Designing a minibinder against a DUF3788 domain-containing protein

How can a small helical protein cover a surface where aromatic rings lie among charged side chains? Burying the rings is favorable, but every polar group stripped of water needs a new partner. That is the problem posed by this site on a DUF3788 domain-containing protein from Bacteroidota. All structures and binding effects here come from computation, not measurement.

Target sequence: MDDISVFTDKTIIPDEETLSSGIGDTYPLWNDIKSYVYEHYPKATEEWKYPGAKYGWSFRVKDKKRVIIYLLPRENYFLAAMVFSPKATEMVLESPITDIIKDELRAARPYAEGRGIRIPVKNQKDVKDIKLLIDIKLAH

Starting binder, 67 residues: MINENLFTEEDLKELFEEYGDDRDGLIDAYAFFSAQIPENELTEEEQKRLDRQYKVFKEILKERFGQ

Predicted starting complex, target first:
């Protein structure tokens, strides 16, 4: 139950070497997901943010006005996180995505602006569902 | 009795400080970071606290950005 970034020092923004060391063998998966977003949204931007001491450093890829995906570093893996509007939530629930992800989405606290989910990314099989979720997020 | 990981007013202050004038980023970050505990694992008291916090968040947004 690790809800905090492996990178907790507010004064040190992670670089690629630090990131690679921290998330270990999942580093190629992190890059695969980023590349997928840029393929569909070449003008996307990326940045590290420190939302608070409770969370530590988090990474986000965004377009002009919205976050597309959060990548949250953990020890030897990471979480992929997304916020879905009520309409996008409906589309995810109707999609062929795994029931584990649908159950997390159903359990998420609903705000008018959307609800968020977190998906552990530990191996290549996890990336397929993340890409499907990105497709849904970008379509809505 | 209150989960120590429940989103607090201090967490809200840190969020606004980091996101600054990024209204849409604040909205998205609030929706994600404020709700780390699944809804069905929250007590009624915790739900009420988050409901009040959301109203405070919306009031601050309106005050800072005019809507």
């Amino acid at each position: 139950m690790d809800d905090i970034s492996v990178f907790t020092d507010k004064t040190i923004i992670p670089d690629e070497e630090t990131l690679s060391s921290g998330i270990g063998d999942t580093y190629p998966l992190w890059n695969d997901i980023k590349s997928y977003v840029y393929e569909h949204y070449p003008k996307a931007t990326e940045e590290w943010k420190y939302p608070g001491a409770k969370y530590g450093w988090s990474f986000r890829v965004k377009d002009k006005k919205r976050v597309i995906i959060y990548l949250l570093p953990r020890e030897n893996y990471f979480l992929a996180a997304m916020v879905f509007s009520p309409k996008a939530t409906e589309m995810v629930l109707e999609s062929p995505i795994t029931d584990i992800i649908k159950d997390e989405l159903r359990a998420a606290r609903p705000y008018a602006e959307g609800r968020g989910i977190r998906i552990p990314v530990k191996n290549q099989k996890d990336v397929k569902d993340i890409k499907l979720l990105i497709d849904i997020k970008l379509a809505h | 009795m209150i989960n120590e990981n429940l989103f607090t007013e201090e967490d809200l202050k840190e969020l606004f400080e980091e996101y600054g004038d990024d209204r849409d980023g604040l909205i998205d970050a609030y929706a994600f970071f404020s709700a780390q505990i699944p809804e069905n694992e929250l007590t009624e008291e915790e739900q009420k606290r988050l409901d009040r916090q959301y109203k405070v968040f919306k009031e601050i947004l309106k005050e800072r950005f005019g809507q």

The binder's first helix runs along the target loop from Y50 to Y55. Its second crosses the strands bearing target Y70, V83 and R118, and its third meets the target loop from R109 to E113. Each candidate makes substitutions in the baseline, the best binder so far, and is compared with it.

Candidate 1 combines E14M, E18D, Y19E and D24W. In the first helix, E14 and E18 hydrogen-bond to the target backbone and Y19 lies against target K49, P51 and R60; in the second, D24 grazes target K65. The computed verdict is strongly detrimental. No reliable bound arrangement emerges, so contacts cannot assign the blame.

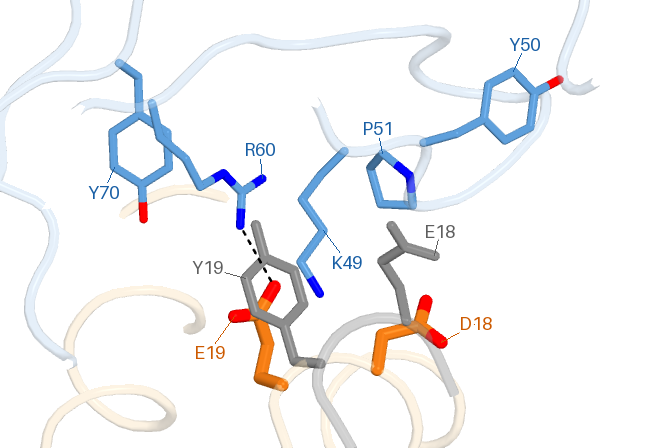
E18D and Y19E near target K49, Y50, P51 and R60, with old side chains gray, new ones orange and target residues blue. Here and below, any dashes link polar atoms that lie close in one sampled model; the text follows the consensus of the predictions, so the two can differ.

Candidate 2 is F32L, in the second helix, where phenylalanine rests on target Y70, L72, A81 and R118. After F32L, the binder is predicted to hold the target more tightly than the baseline does. Leucine trades target L72 for G116 and adds a backbone hydrogen bond to target R118. The smaller hydrophobe may let the helix settle better against the strands. F32L enters the baseline.

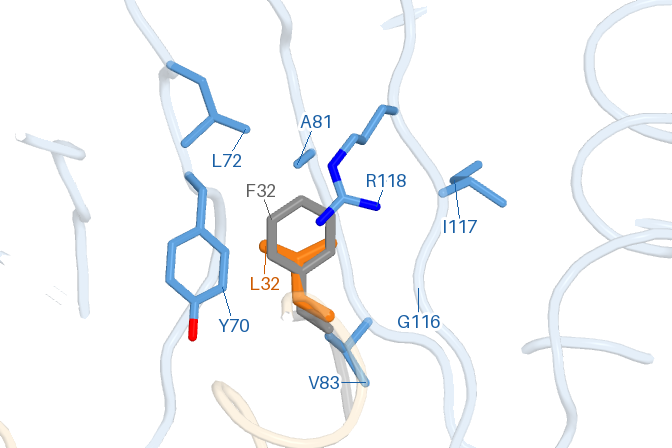
F32L among target Y70, L72, A81, G116 and R118.

Candidate 3 joins Y19T to three loop substitutions, D21R, Q36L and L42F. Y19 covers target P51 and Q36 meets target Y55 and R118, while D21 has no steady partner and L42 skims target R109. Predicted recognition of the target is far poorer. Without a dependable model of this complex, the cause remains open.

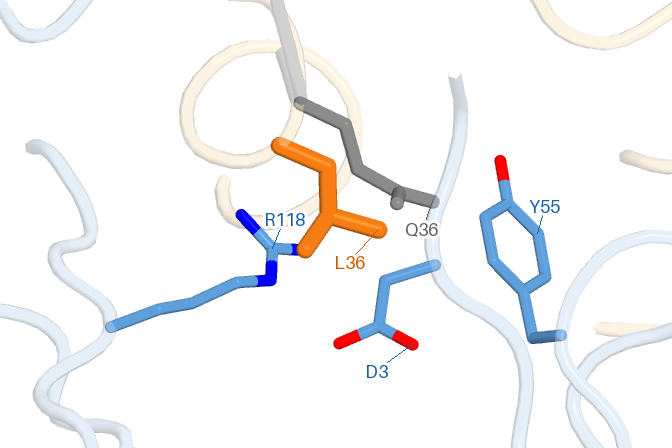
Q36L near target D3, Y55 and R118, with the variant superimposed on the earlier design's pose.

Candidate 4, A35G, removes a methyl group that touches target R109 and Y111 at the end of the second helix. With A35G, the modelled affinity rises. The glycine backbone hydrogen-bonds to target R118, perhaps because it can approach more closely, which could repay glycine's usual cost to helix stability. A35G is carried forward.

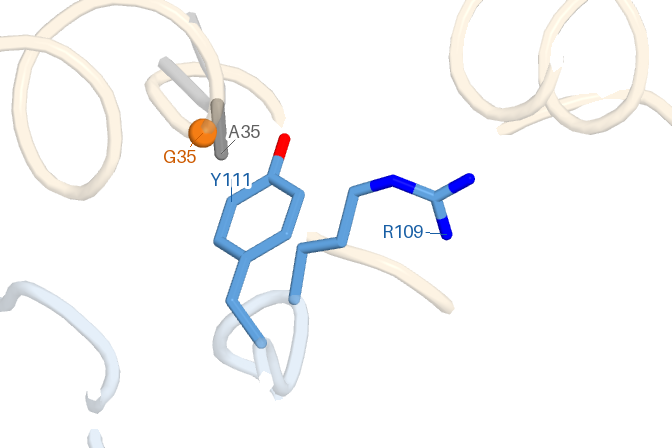
A35G beside target R109 and Y111.

Candidate 5, Y19R, replaces the ring lying against target K49, P51 and R60. Binding is expected to decrease sharply relative to the baseline. The arginine sits close to target R60, and binder E18 loses its hydrogen bond to the backbone of target Y50. Repulsion between positive charges probably compounds the loss of aromatic packing.

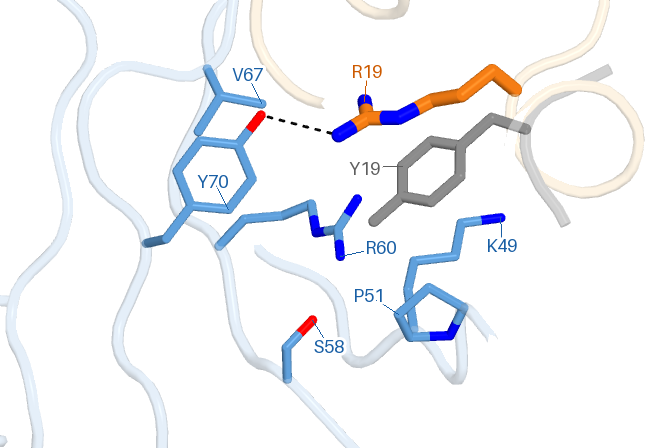
Y19R near target K49, P51 and R60.

Candidate 6, F33Y, adds a hydroxyl to a second-helix ring that contacts target P51 and Y55. Predicted affinity stands level with that of the baseline. Tyrosine preserves those contacts and hydrogen-bonds to target S58, a gain that may only offset the cost of dehydrating the hydroxyl. The baseline keeps F33.

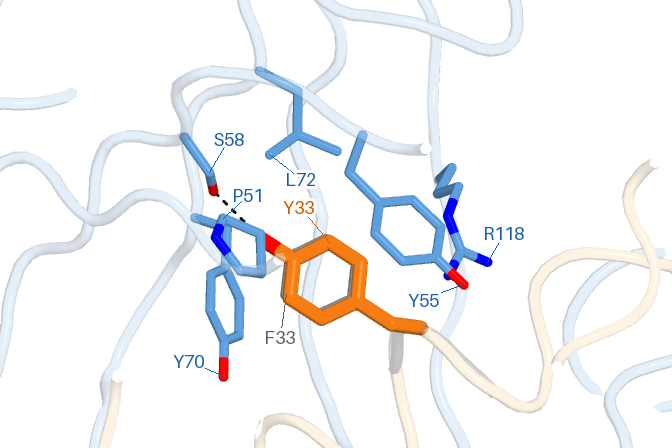
F33Y with target P51, Y55 and S58.

Candidate 7 is Q47K, in the third helix, where the glutamine's backbone hydrogen-bonds to target R109. The change is computed to be inconsequential and is not adopted. Lysine only brushes target R109, suggesting that the original bond contributes little.

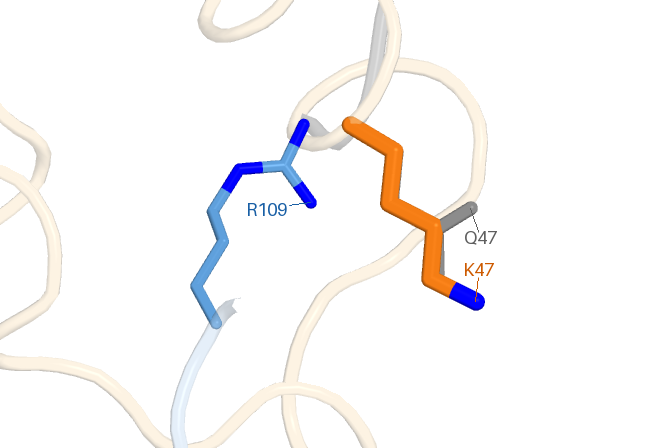
Q47K beside target R109.

Candidate 8, D28S, shortens a second-helix residue that touches target V67, Y70 and V83 and hydrogen-bonds to that tyrosine. The binder is predicted to hold on about as tightly as before. Serine has less packing but preserves the hydrogen bond, so negative charge seems dispensable here. D28 stays.

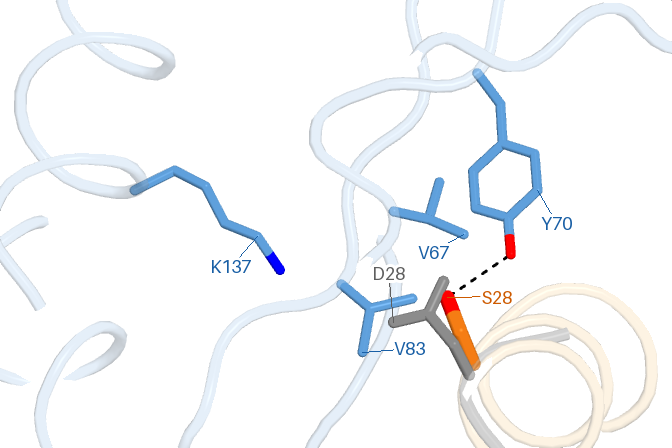
D28S with target V67, Y70 and V83.

Candidate 9 combines Y19F, A29Y, S34A and Q36E. Y19 contacts target K49, P51 and R60, and Q36 target Y55 and R118; the A29 backbone hydrogen-bonds to target Y70, and S34 to target Y111. Modelled recognition is much poorer. F19 loses target R60, A34 loses the serine's bond, and the bulky Y29 reaches target P51 and S58. E36 pairs with target R118 but approaches the acidic target D3. Crowding, repulsion and lost bonds could all contribute.

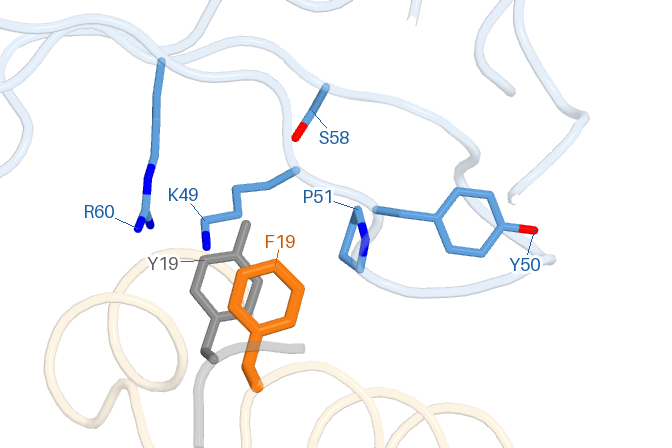
Y19F near target K49, Y50, P51 and R60.

Candidate 10, F33Q, puts an amide in place of the ring on target P51 and Y55. Binding is expected to drop far below the baseline. Glutamine hydrogen-bonds to target Y55 but leaves target P51, and binder E14 and L15 also lose contacts with that loop. The ring apparently helps seat the loop against both helices.

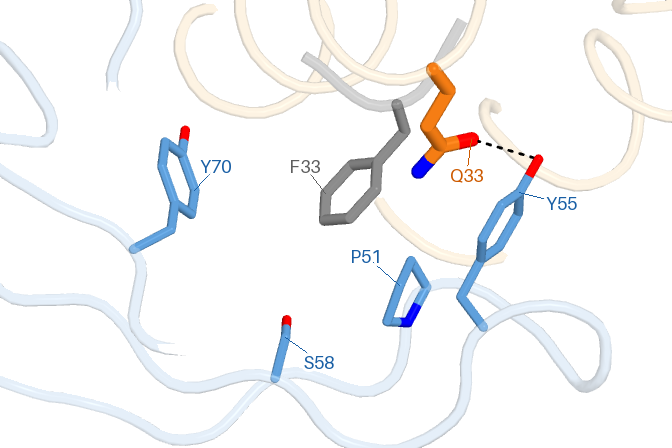
F33Q with target P51, Y55, S58 and Y70.

Candidate 11, E39D, shortens a loop residue that forms a salt bridge with target R109 and a backbone-to-backbone hydrogen bond with target A107. Computed affinity stands even with the baseline, which keeps E39. Aspartate makes the same interactions, so either length of acid seems to serve.

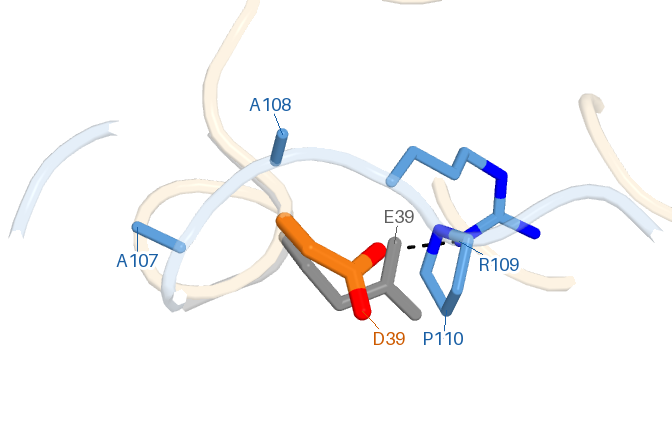
E39D beside target A107 and R109.

Candidate 12, L15W, enlarges a first-helix residue resting on target P51. The predicted effect is severely detrimental. Tryptophan also reaches target Y55, but binder F7 loses that partner and binder E14 loses its bond to the backbone of target A53. The indole plausibly displaces its neighbors.

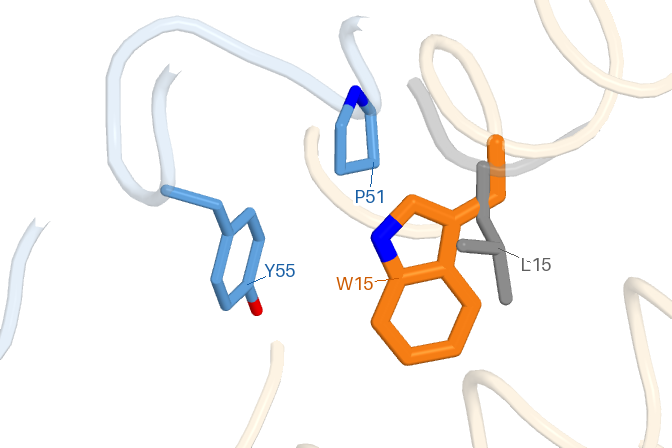
L15W with target P51 and Y55.

Candidate 13, F33V, exchanges the ring on target P51 and Y55 for a small branched hydrophobe. In the model, the binder holds on more loosely than the baseline does. Valine touches only target Y55, and the backbone bonds from binder A29 and G35 to the target disappear. As with glutamine, failure to cover target P51 is a likely cause.

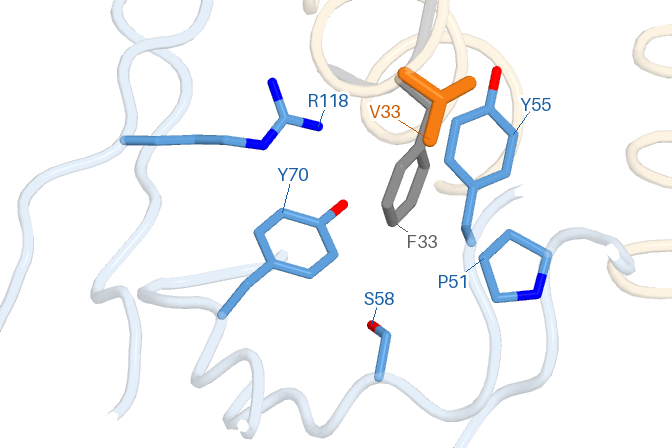
F33V near target P51, Y55, Y70 and R118.

Candidate 14 is L50F, in the third helix, where leucine lies along target R109. Computed recognition is far weaker. Phenylalanine adds contact with target Y111, yet binder D28 and A29 both lose their hydrogen bonds to target Y70. Extra bulk at one edge may lever the second helix out of position.

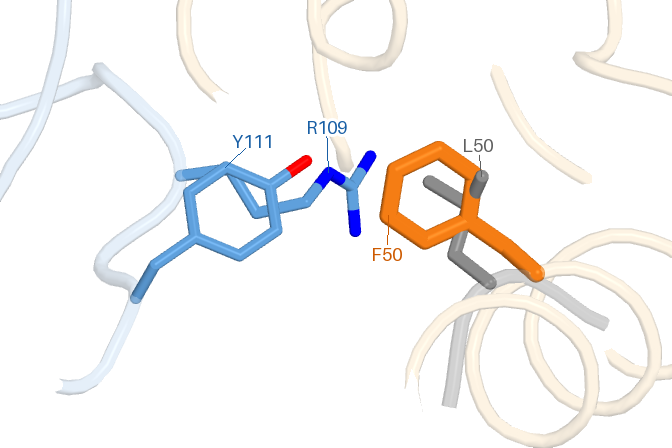
L50F beside target R109 and Y111.

Candidate 15 combines Y30F, A31V and F33Y in the second helix with Q36R just beyond it. Y30 touches target Y111, A31 target V83, F33 target P51 and Y55, and Q36 target Y55 and R118. Predicted recognition is better, and all four substitutions enter the baseline. F30 stays on target Y111, V31 extends to target Y111 and R115, Y33 bonds to target S58, and R36 forms a salt bridge with target D3. Fuller packing and new polar bonds are both possible explanations.

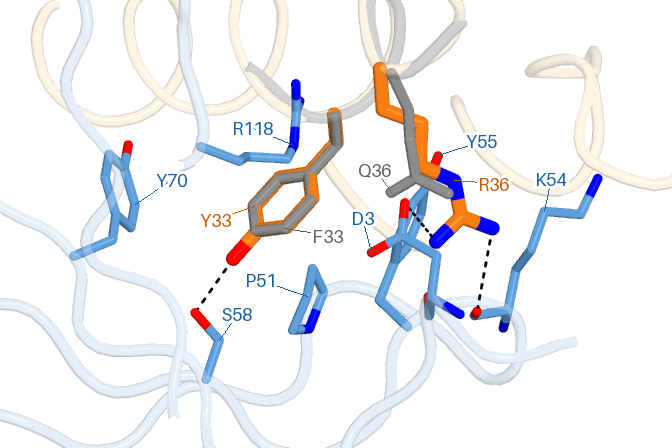
F33Y and Q36R with target D3, P51, Y55, S58 and R118.

Candidate 16, R36Q, reverts the arginine that pairs with target D3. The modelled affinity stays about where it is, and the baseline keeps R36. Glutamine loses target D3 but still contacts target Y55 and R118, so the salt bridge appears unnecessary. Since F33Y alone is also neutral, the preceding gain may involve binder positions 30 and 31, though neither is tested separately.

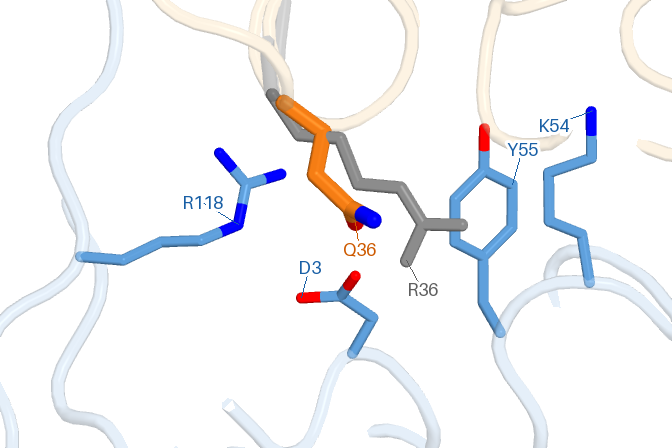
R36Q near target D3, Y55 and R118.

Candidate 17 combines D11N, E18D, D24W and F30W. D11 forms a salt bridge with target K54, E18 bonds to the backbone of target Y50, D24 grazes target K65, and F30 rests on target Y111. Binding is expected to decrease greatly. N11 trades the salt bridge for a hydrogen bond, and D18 bonds instead to target G52 and K10. W24 remains peripheral, while W30 hydrogen-bonds to target Y111. Disturbed anchoring of the first helix is a plausible cause, but no substitution is isolated.

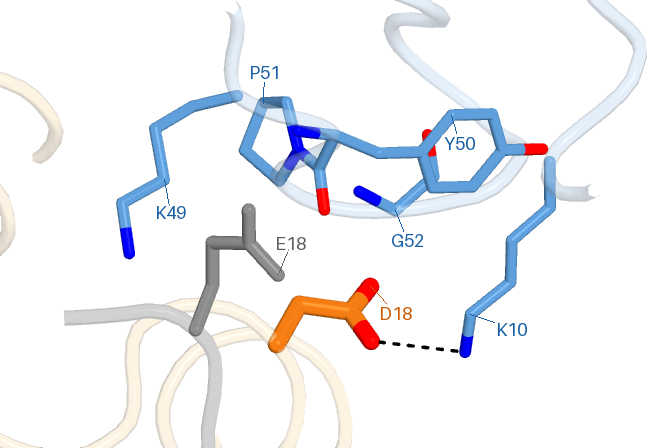
E18D among target K10, K49, Y50, P51 and G52.

Candidate 18, Y54M, replaces a third-helix tyrosine that contacts target Y111 and hydrogen-bonds to target E113. Predicted affinity stands far below that of the baseline. Methionine keeps only target Y111, and binder A29 and Y33 lose backbone bonds to the target. The ring and hydroxyl together probably steady the wider interface.

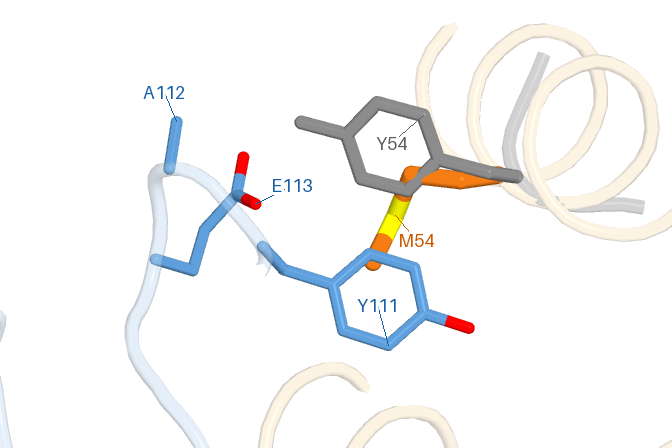
Y54M with target Y111, A112 and E113.

Candidate 19 combines E14W, D28I, R36D and N40W. E14 bonds to the backbone of target A53, D28 to target Y70 and R36 to target D3, while loop residue N40 hardly reaches target A107. The computed verdict is heavily unfavorable. Both tryptophans find packing and D36 pairs with target R118, but all three original bonds vanish. The added nonpolar contact may not compensate, although the individual effects cannot be separated.

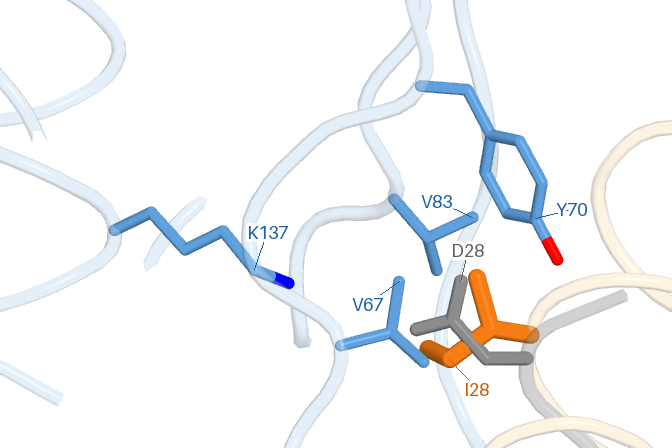
D28I with target V67, Y70 and V83.

The best design overall is candidate 15, which carries Y30F, A31V, F32L, F33Y, A35G and Q36R. It is predicted to bind far better than the starting binder, and its interface is modelled with confidence.

Final sequence: MINENLFTEEDLKELFEEYGDDRDGLIDAFVLYSGRIPENELTEEEQKRLDRQYKVFKEILKERFGQ

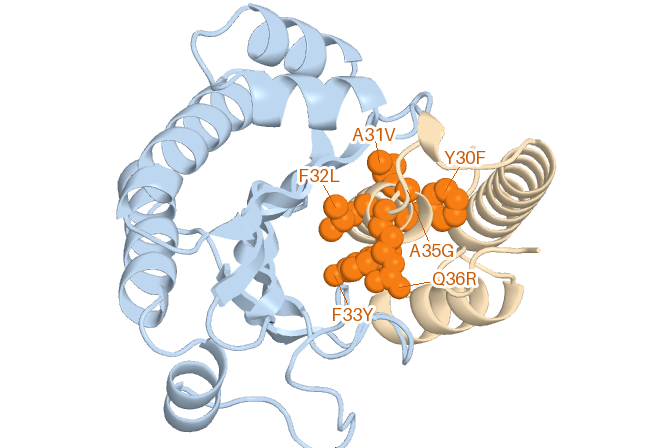
The final complex, with the target pale blue, the binder pale orange and side chains that differ from the start as orange spheres.

The predictions favor a second helix fitted closely to the target's strands. Leucine at binder position 32 and glycine at 35 each help as single substitutions, while F30 and V31 are supported only as part of a group. Position 33 wants phenylalanine or tyrosine across target P51 and Y55. Position 28 accepts aspartate or serine, both able to bond to target Y70, and position 36 accepts glutamine or arginine.

On the flanks, the predictions favor keeping binder L15 and Y19 against target P51, L50 against target R109, and Y54 against target Y111 and E113. Either acid serves at binder position 39, and position 47 tolerates lysine. Binder D11, E14 and E18 seem worth preserving, though that evidence comes only from combined substitutions. The changes to avoid are a positive charge at binder position 19 beside target R60, larger aromatic side chains at 15 or 50, and removal of the rings at 19, 33 or 54. At this site, an added contact is a poor bargain when it disturbs those that already position the helices.